# Nanobody recognition of an IrrE-like domain protein

The target is an IrrE N-terminal-like domain-containing protein from Actinomycetes. Its site combines a helical face, neighboring strands and the loops around them, presenting a mixture of nonpolar side chains, polar groups and exposed backbone. The binder is a nanobody (VHH) of 122 residues. All structures and binding outcomes described here come from computation, and none has been measured.

Target sequence: MTRFQEAAYDAQLAAGLPVSELAASLLTRHEGPIGMGMCAEYLHAIQQSDWFTAAFTAHAEPVAVVGGPGVSQADAAQRLVRIGADDRWDAQTCEHACLHELAHIVTPDRVVGNELREPAQGPSSSRGHHHAWRANFIFIVQMTLGRQASHRLRHEFARWGLPTR

Starting nanobody: QVQLQESGGGLVQPGGSLRLSCAASGFDSTIIVGSWVRQAPGEGREWVSSIVVKNDTTYYDDSVKGRFTIARDNVKNTLYLLMDSLKSDDTAVYYCTTQVKRRRTKRVYEVWGQGTQVTVSS

Backbone model:
């Protein structure tokens, strides 16, 4: 994991994002971490919203959720996310992991010719967390967690050397 | 509504094999993902394996990779977990769980079975 990849996670944490009412009510524990099916319910509810379908028309089909290693990750080609058990011990952390990976689902890495879109931009880039991903993640945060949350996230990205403009 | 029933658990010696079955019923929904989750006494639930129904892509926890095989039979509407080279650490209640989409409401929700006990002891 590169220094820039770590900076994106650090910025996300430093933003102090809140929990939505939807996540607080839906992402509950019973005898272990929050279930993968609850994550899928949460993500599908987001995917059915008017703002999501308007912004990400091609991504309305349900995202499948599986377990995985301790770090959550996305496979945009398979429309699938892995939410690791470490991210499923409370609604707030679980929601943030779900939204983080949803941003990857709607912003797959793209190769133009034989190169990634970001690599030439130096410290303002993060492989997998590139400018387009950061913009989509901020937008998703705005629509789910509010404008104040999105502003803090944008500020922290800039502070960690990952601007969104 | 979808209902799940596991079977096939039991007592086995280390190095032995078991096949768990999970019969699904209720046909007002589309199954998206089938999964196995296990829980040892006094421990949290641990994800074991998943299969994505649309394309049969499989995923495994590192602790079971190469020893366990998840599979399904579309005709019987049954999910399987083939467990080989069993270790004492595999002792747990094994739950079948699915992510389903209800056709009428398009809502995605989670269904759990009651669990089946697997005990690996010498």
């Amino acid at each position: 994991m590169t220094r820039f990849q770590e900076a994106a996670y650090d910025a996300q944490l430093a933003a102090g994002l809140p929990v939505s009412e939807l996540a607080a009510s839906l992402l509950t524990r019973h005898e272990g971490p929050i279930g993968m099916g609850m994550c899928a319910e949460y993500l599908h509810a987001i995917q059915q919203s008017d703002w999501f379908t308007a912004a990400f028309t091609a991504h309305a089909e349900p995202v499948a959720v599986v377990g995985g290693p301790g770090v959550s990750q996305a496979d945009a080609a398979q429309r699938l996310v892995r939410i690791g058990a470490d991210d499923r011990w409370d609604a707030q952390t679980c929601e943030h992991a779900c939204l983080h990976e949803l941003a990857h689902i709607v912003t797959p890495d793209r190769v133009v010719g034989n190169e990634l879109r970001e690599p030439a931009q130096g410290p303002s880039s993060s492989r997998g967390h590139h400018h387009a991903w950061r913009a989509n993640f901020i937008f998703i945060v705005q629509m789910t967690l509010g404008r104040q949350a999105s502003h803090r996230l944008r500020h922290e990205f800039a502070r960690w050397g990952l601007p969104t403009r | 509504q979808v209902q799940l029933q596991e079977s096939g658990g039991g007592l086995v010696q280390p190095g032995g094999s078991l096949r768990l079955s999970c019969a699904a019923s209720g046909f007002d929904s589309t199954i998206i993902v089938g999964s196995w989750v296990r829980q040892a006494p006094g421990e949290g639930r641990e994800w074991v394996s998943s299969i994505v129904v649309k394309n049969d892509t499989t995923y495994y926890d590192d602790s079971v990779k190469g020893r366990f095989t998840i599979a399904r039979d579309n005709v019987k509407n049954t999910l399987y977990l083939l467990m080989d080279s069993l270790k004492s650490d595999d002792t747990a209640v094994y739950y079948c769980t699915t992510q389903v989409k209800r056709r009428r409401t398009k809502r995605v929700y989670e269904v759990w079975g009651q669990g089946t006990q697997v005990t690996v002891s010498s």

Residues are numbered sequentially along each chain, not by an antibody scheme. Each step mutates the best design so far, called the baseline, and is compared with it.

## 1. T57N

The CDR2 mutation T57N is strongly favored by the calculation and becomes the baseline. Threonine and asparagine alike only graze the target's Gln78. Elsewhere, binder Val52 gains contact with target Ala64, while binder Trp47 loses target Gly68. Removing a β-branched side chain may let CDR2 settle differently, but the local contacts do not explain so large a gain.

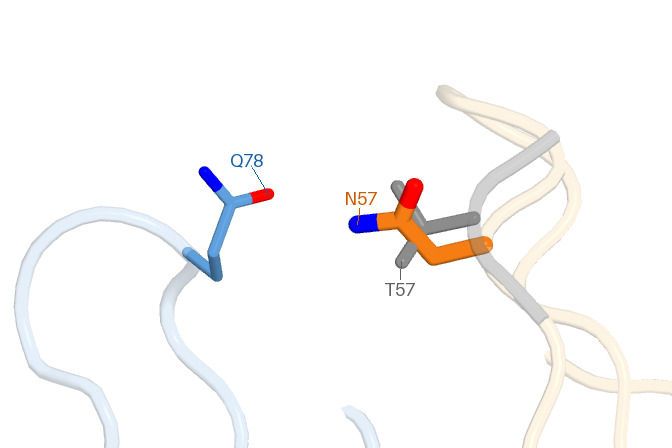
T57N beside target Gln78, with the old side chain in gray, the new one in orange and the target in blue. In every panel, a dashed line is a polar contact in that particular model; only those that persist from model to model count as bonds in the text.

## 2. G34S and N55G

Together, G34S in CDR1 and N55G in CDR2 are strongly disfavored, and the baseline stands. Binder position 34 makes no lasting contact in either form. Asn55, however, hydrogen-bonds to target Gln78, which glycine fails to do, and binder Tyr59 also parts from target Arg82. The missing amide and a more flexible loop are plausible causes, although Ser34 may contribute.

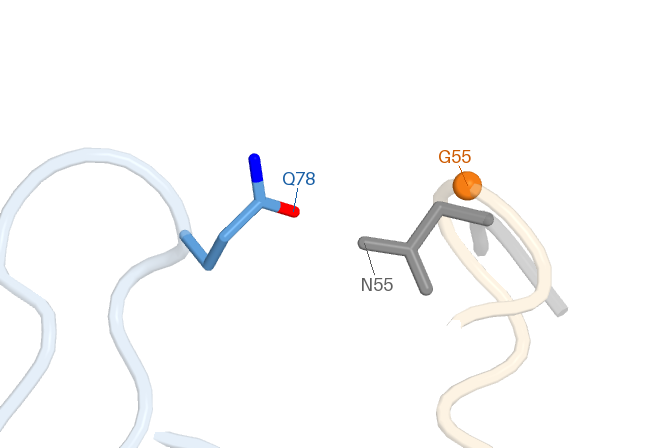
N55G with target Gln78.

## 3. Y59D and Q99V

Y59D in CDR2 with Q99V in CDR3 is heavily disfavored, and the variant cannot be placed reliably on the target. In the baseline, Tyr59 lies across target Val66, Leu80 and Arg82. Gln99 rests against target Gly37 and Ala40 and hydrogen-bonds to the backbone of Val65. Aspartate would bring charge to a largely nonpolar patch, and valine has no side-chain group for the hydrogen bond, so either could be responsible.

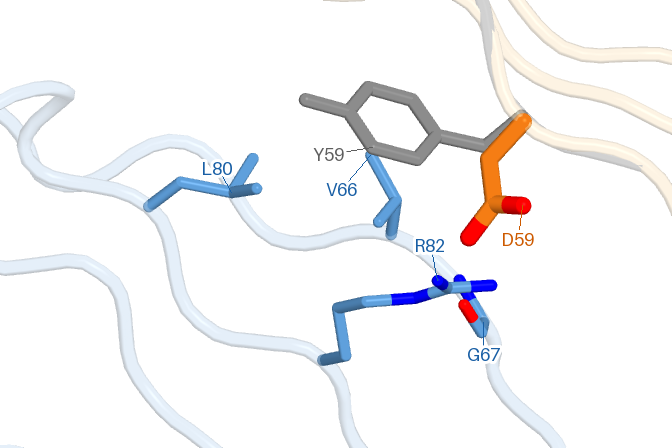
Y59D, laid onto the earlier design's pose, with target Val66, Gly67, Leu80 and Arg82.

## 4. I32L

I32L, in CDR1, is disfavored by the calculation and is not kept. Isoleucine touches target Pro62 and Ala64, whereas leucine retains only Pro62. Binder Val52 also loses Ala64. Around target Glu41, the binder gives up the Arg107 salt bridge and the Val108 contact, while gaining a Tyr109 contact and a hydrogen bond from the Glu110 backbone. Moving a methyl branch thus appears to alter the fit well beyond its own loop.

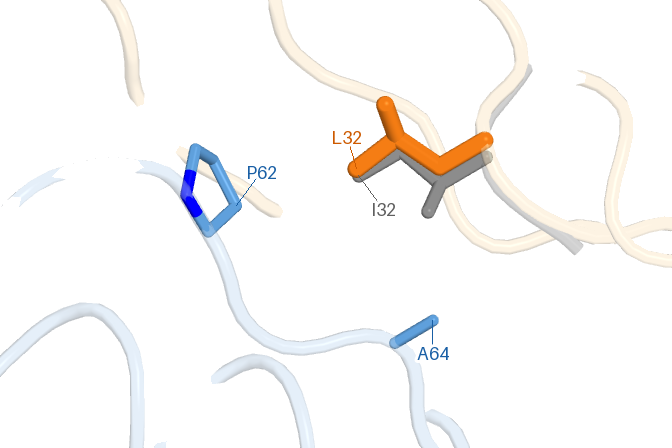
I32L with target Pro62 and Ala64.

## 5. V33I and S50V

Combining V33I in CDR1 with S50V in CDR2 is strongly disfavored, and no dependable binding geometry emerges. In the baseline, Val33 meets target Ala64 and Ser50 meets target Val66, both on the same strand. Each mutation adds bulk, and S50V also removes a hydroxyl. There may be little spare room against this strand, although the two effects cannot be separated.

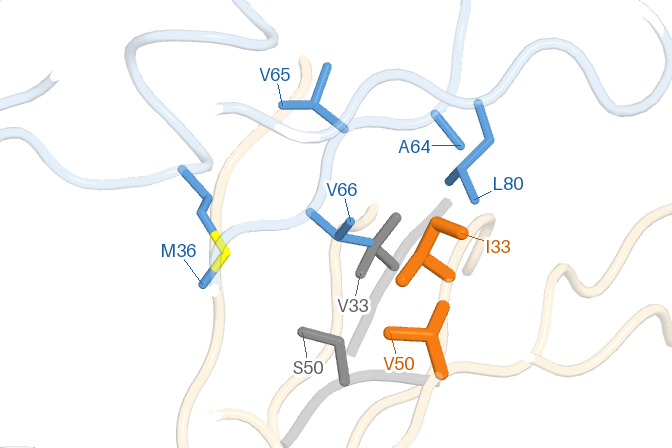
V33I and S50V with target Met36, Ala64, Val65, Val66 and Leu80.

## 6. Y59F and V108I

Given Y59F in CDR2 and V108I in CDR3, the calculation strongly disfavors the variant and leaves its placement uncertain. Phenylalanine keeps the ring that covers target Val66, Leu80 and Arg82 but drops the hydroxyl. Binder Val108 nestles among target Ala40, Glu41, His44 and Pro62, where an extra carbon could cause crowding. Whichever matters more, changes that look conservative can be costly at closely fitted positions.

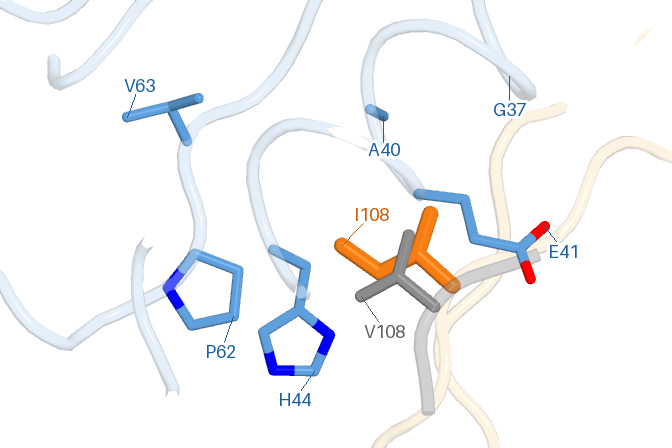
V108I among target Ala40, Glu41, His44 and Pro62.

## 7. Y59V and E110S

The pair Y59V in CDR2 and E110S in CDR3 is disfavored by a wide margin, with no trustworthy model of the complex. Valine is nonpolar, but probably too short to span the target's Val66, Leu80 and Arg82 as tyrosine does. Binder Glu110 lies against target Gly37 and hydrogen-bonds to its backbone, which serine may not reach. Both the strand and helix sides of the interface could therefore suffer.

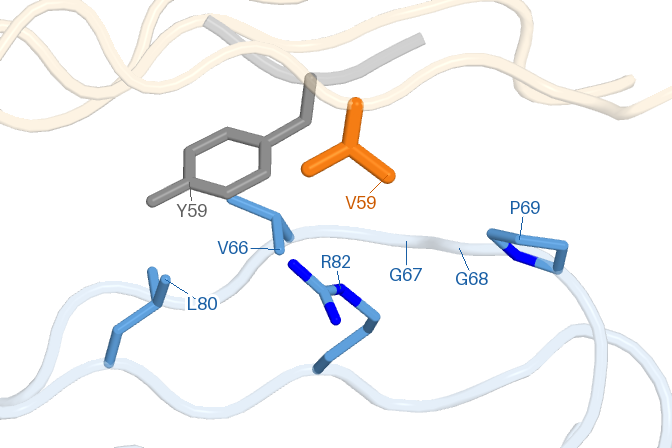
Y59V with target Val66 through Pro69, Leu80 and Arg82.

## 8. S29F and T30I

S29F and T30I, adjacent in CDR1, are strongly disfavored, and the nanobody no longer finds a well-defined position. Neither original residue contacts the target consistently, so the contacts offer no explanation. Larger hydrophobic side chains might change the shape of the loop that carries binder Ile32 and Val33, but this is conjecture.

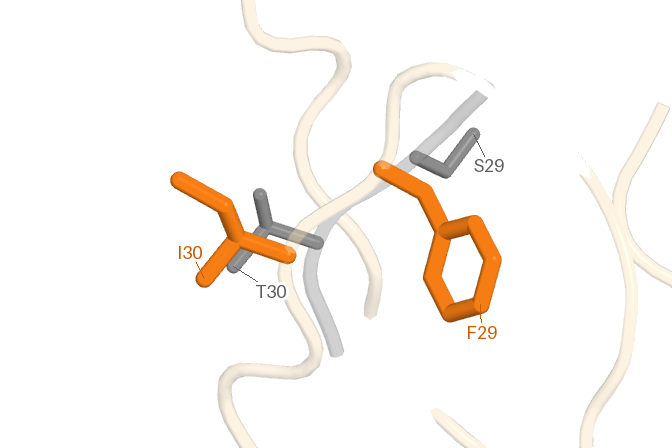
S29F and T30I, with no target residue near enough to be drawn.

## 9. V52F

On its own, V52F in CDR2 is heavily disfavored by the calculation. Valine makes a compact nonpolar contact with target Ala64, whereas the phenylalanine variant yields no reliable bound structure. Since both side chains are hydrophobic, the likely difficulty is size or shape: a rigid ring may keep CDR2 from seating properly against the target's strands.

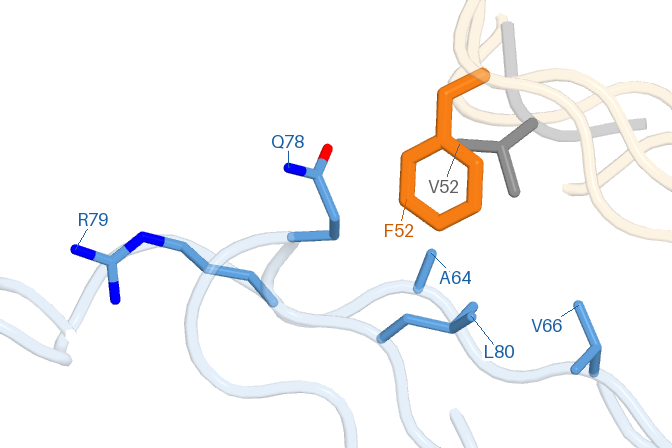
V52F with target Ala64, Val66, Gln78, Arg79 and Leu80.

## 10. N55D and Y59F

With N55D and Y59F, both in CDR2, the design is strongly disfavored. Asp55 merely brushes target Gln78, to which asparagine forms a hydrogen bond. Phe59 stays on target Val66 and Leu80 but loses Arg82. The binder also loses the contact of Val52 with target Ala64 and the salt bridge of Arg107 with target Glu41. The pattern suggests roles for the asparagine amide, which can donate a hydrogen bond as a carboxylate cannot, and for the tyrosine hydroxyl, without isolating either.

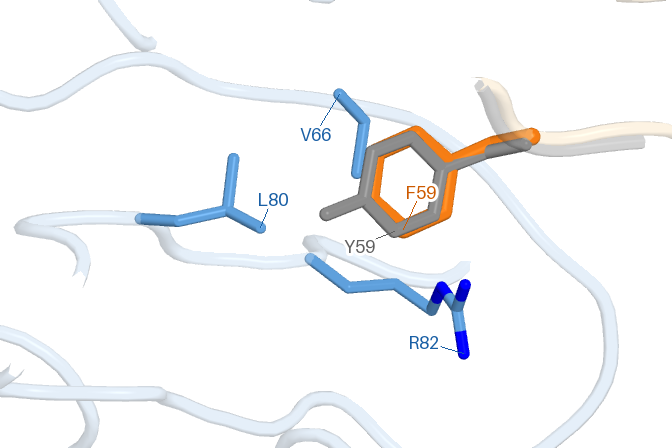
Y59F with target Val66, Leu80 and Arg82.

## 11. N57Q and R107G

N57Q in CDR2 and R107G in CDR3 give a variant that the calculation strongly disfavors. Gln57 loses the glancing contact that asparagine has with target Gln78. Gly107 cannot form arginine's salt bridge to target Glu41 and only skims His44 and Gln48. Binder Val108 separates from Glu41 too, as does Val52 from target Ala64. Losing the charge pair is a reasonable explanation, though added CDR3 flexibility or the longer amide may share the blame.

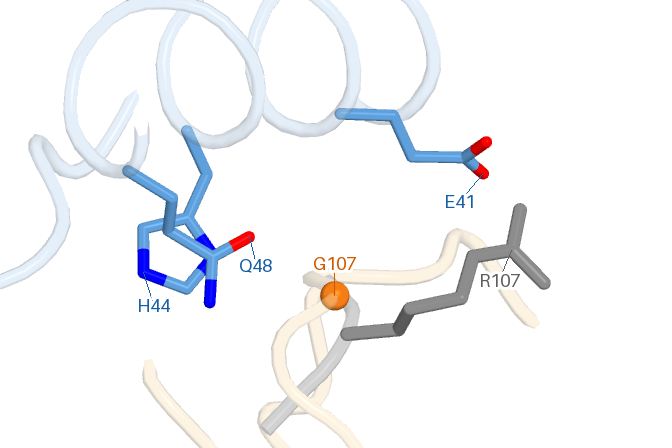
R107G with target Glu41, His44 and Gln48.

## 12. Q99H

The single CDR3 mutation Q99H is strongly disfavored, leaving the binding mode unresolved. Glutamine extends past target Gly37 and Ala40 to hydrogen-bond with the Val65 backbone. Histidine can also form hydrogen bonds, but its ring is wider and less adaptable. Consistent with the valine variant in step 3, this position seems to need a slender side chain with a polar tip at a particular distance.

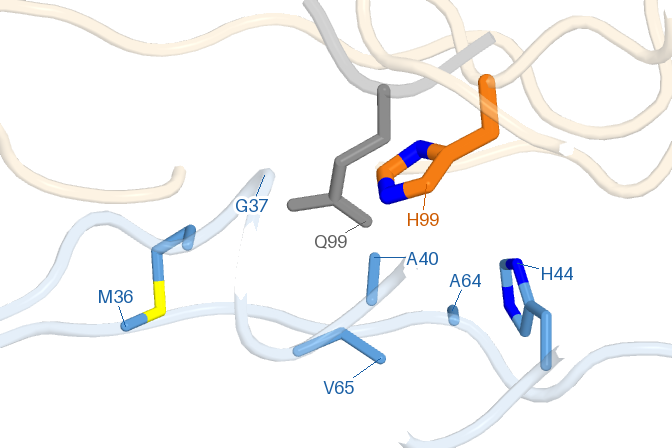
Q99H with target Gly37, Ala40, Val65 and their neighbors.

## 13. Y59N

Y59N in CDR2 is heavily disfavored, and the model gives no settled arrangement of the partners. Here the loss of binder Tyr59 is isolated from any other change. A small polar amide presumably cannot replace the broad ring over target Val66, Leu80 and Arg82. The design from step 1 remains the baseline.

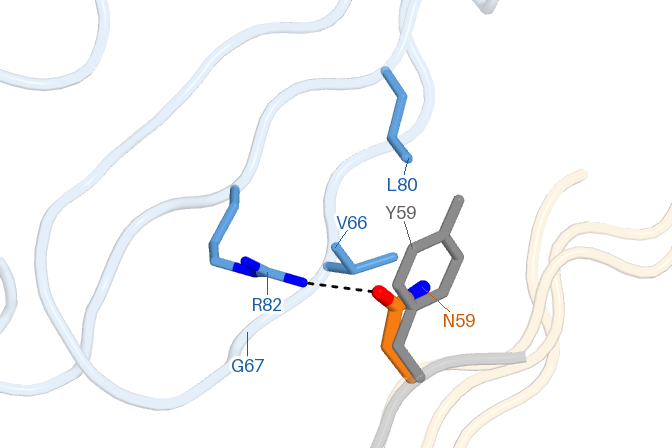
Y59N with target Val66, Gly67, Leu80 and Arg82.

## 14. G34M and R102D

G34M in CDR1 with R102D in CDR3 is favored by the calculation, and both mutations enter the baseline. Neither position has a persistent target contact before or after, so direct interactions do not account for the gain. Methionine might improve packing within the nanobody, or aspartate might ease repulsion in a CDR3 rich in lysine and arginine. Neither can be credited alone.

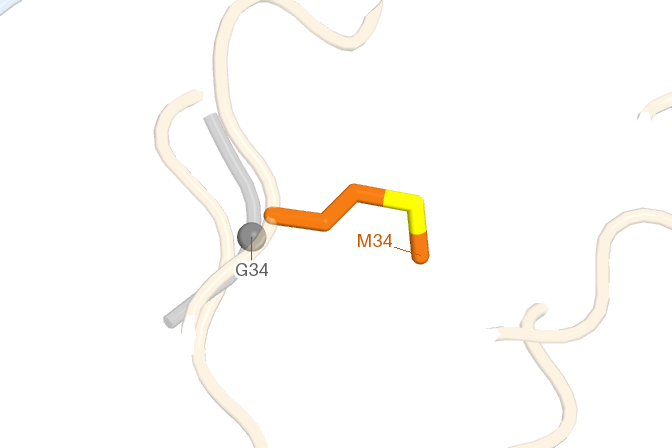
G34M, with no target residue close enough to appear.

## 15. S50Y and Y59H

The CDR2 combination of S50Y and Y59H is strongly disfavored and is set aside. Tyr50 keeps serine's contact with target Val66 and adds Leu80, while His59 disengages from Val66, Leu80 and Arg82. The nanobody shifts: its Asn57 meets target Gln78, its Gln99 hydrogen-bonds to the backbone of target Val63, and its Glu110 touches target Met36. Meanwhile, framework residues Gln39 and Arg45 lose their hydrogen bonds to target Glu31. A tyrosine supplied from another position apparently does not substitute for the original arrangement.

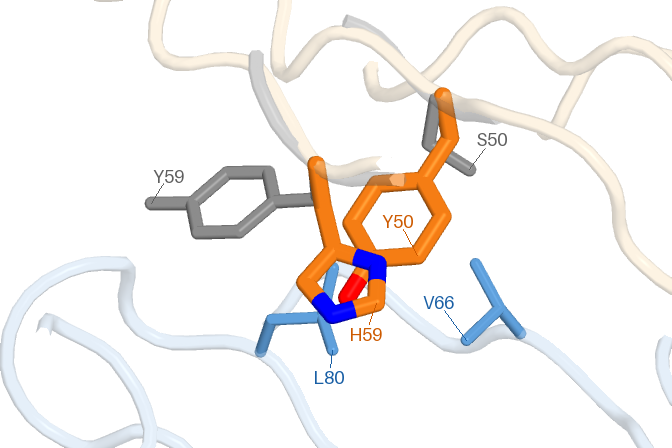
Y59H and S50Y with target Val66 and Leu80, the old binder laid onto the new pose.

## 16. S29V and K101Q

When S29V in CDR1 accompanies K101Q in CDR3, the calculation favors the result, which becomes the baseline. Binder position 29 still has no steady partner on the target. At position 101, lysine's salt bridge to target Glu61 gives way to a glutamine hydrogen bond with target His44, and contact with Pro62 persists. A neutral amide generally costs less to remove from water than a charged amine, which may make the exchange worthwhile. An indirect contribution from Val29 remains possible.

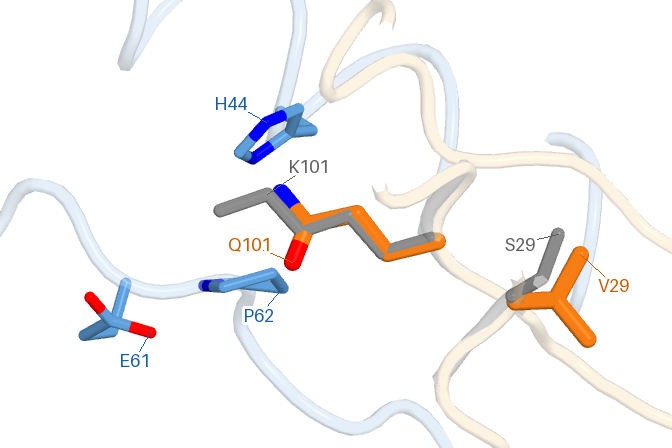
K101Q and S29V with target His44, Glu61 and Pro62.

## 17. V52W and K106T

V52W in CDR2 plus K106T in CDR3 is strongly disfavored, so the baseline is unchanged. Trp52 extends beyond valine's partner, target Ala64, to Gln78 and Leu80. Thr106 keeps the hydrogen bond from its backbone to target His44 and adds one to Gln48. However, binder Tyr59 loses target Arg82. As in step 9, a large ring at position 52 may disturb CDR2, though the lysine replacement could also matter. Added contacts need not mean stronger predicted binding.

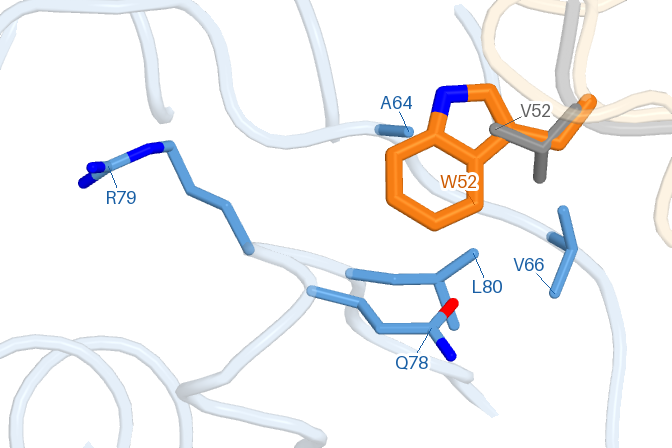
V52W with target Ala64, Val66, Gln78, Arg79 and Leu80.

## The resulting design

The best design overall is that of step 16, which carries S29V, G34M, T57N, K101Q and R102D. The calculation strongly favors it over the start and predicts its interface with confidence. In this model, binder Asn57 joins Asn55 in hydrogen-bonding to target Gln78.

Final nanobody: QVQLQESGGGLVQPGGSLRLSCAASGFDVTIIVMSWVRQAPGEGREWVSSIVVKNDNTYYDDSVKGRFTIARDNVKNTLYLLMDSLKSDDTAVYYCTTQVQDRRTKRVYEVWGQGTQVTVSS

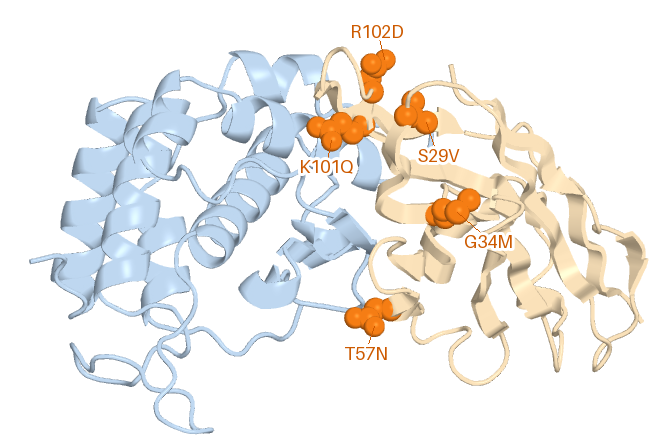
The whole final complex, with the target in pale blue, the binder in pale orange and the side chains that differ from the start as orange spheres.

## What this target wants from a binder

Along the target's strands, the predictions favor an aromatic ring flanked by compact side chains. Binder Tyr59 covers target Val66, Leu80 and Arg82, while Ile32, Val33, Ser50 and Val52 fit along target Pro62, Ala64 and Val66. Asparagines at binder positions 55 and 57 suit the nearby target Gln78.

Toward the helical face, the favored designs rely on well-placed polar groups. Binder Gln99 reaches the backbone of target Val65, Glu110 that of target Gly37, and Arg107 pairs with target Glu41, with Val108 providing a small nonpolar contact. Target His44 is met by the binder's Lys106 backbone and, in the best design, by Gln101.

The predictions argue against aromatic bulk at binder position 52, replacing Tyr59 or Gln99, and leucine at position 32. Paired mutations add more tentative warnings against enlarging positions 33, 50 and 108 or removing the polar contacts of 55, 107 and 110. Loop positions off the contact surface can move the outcome either way, and the predictions favor varying them case by case while keeping the central contacts intact.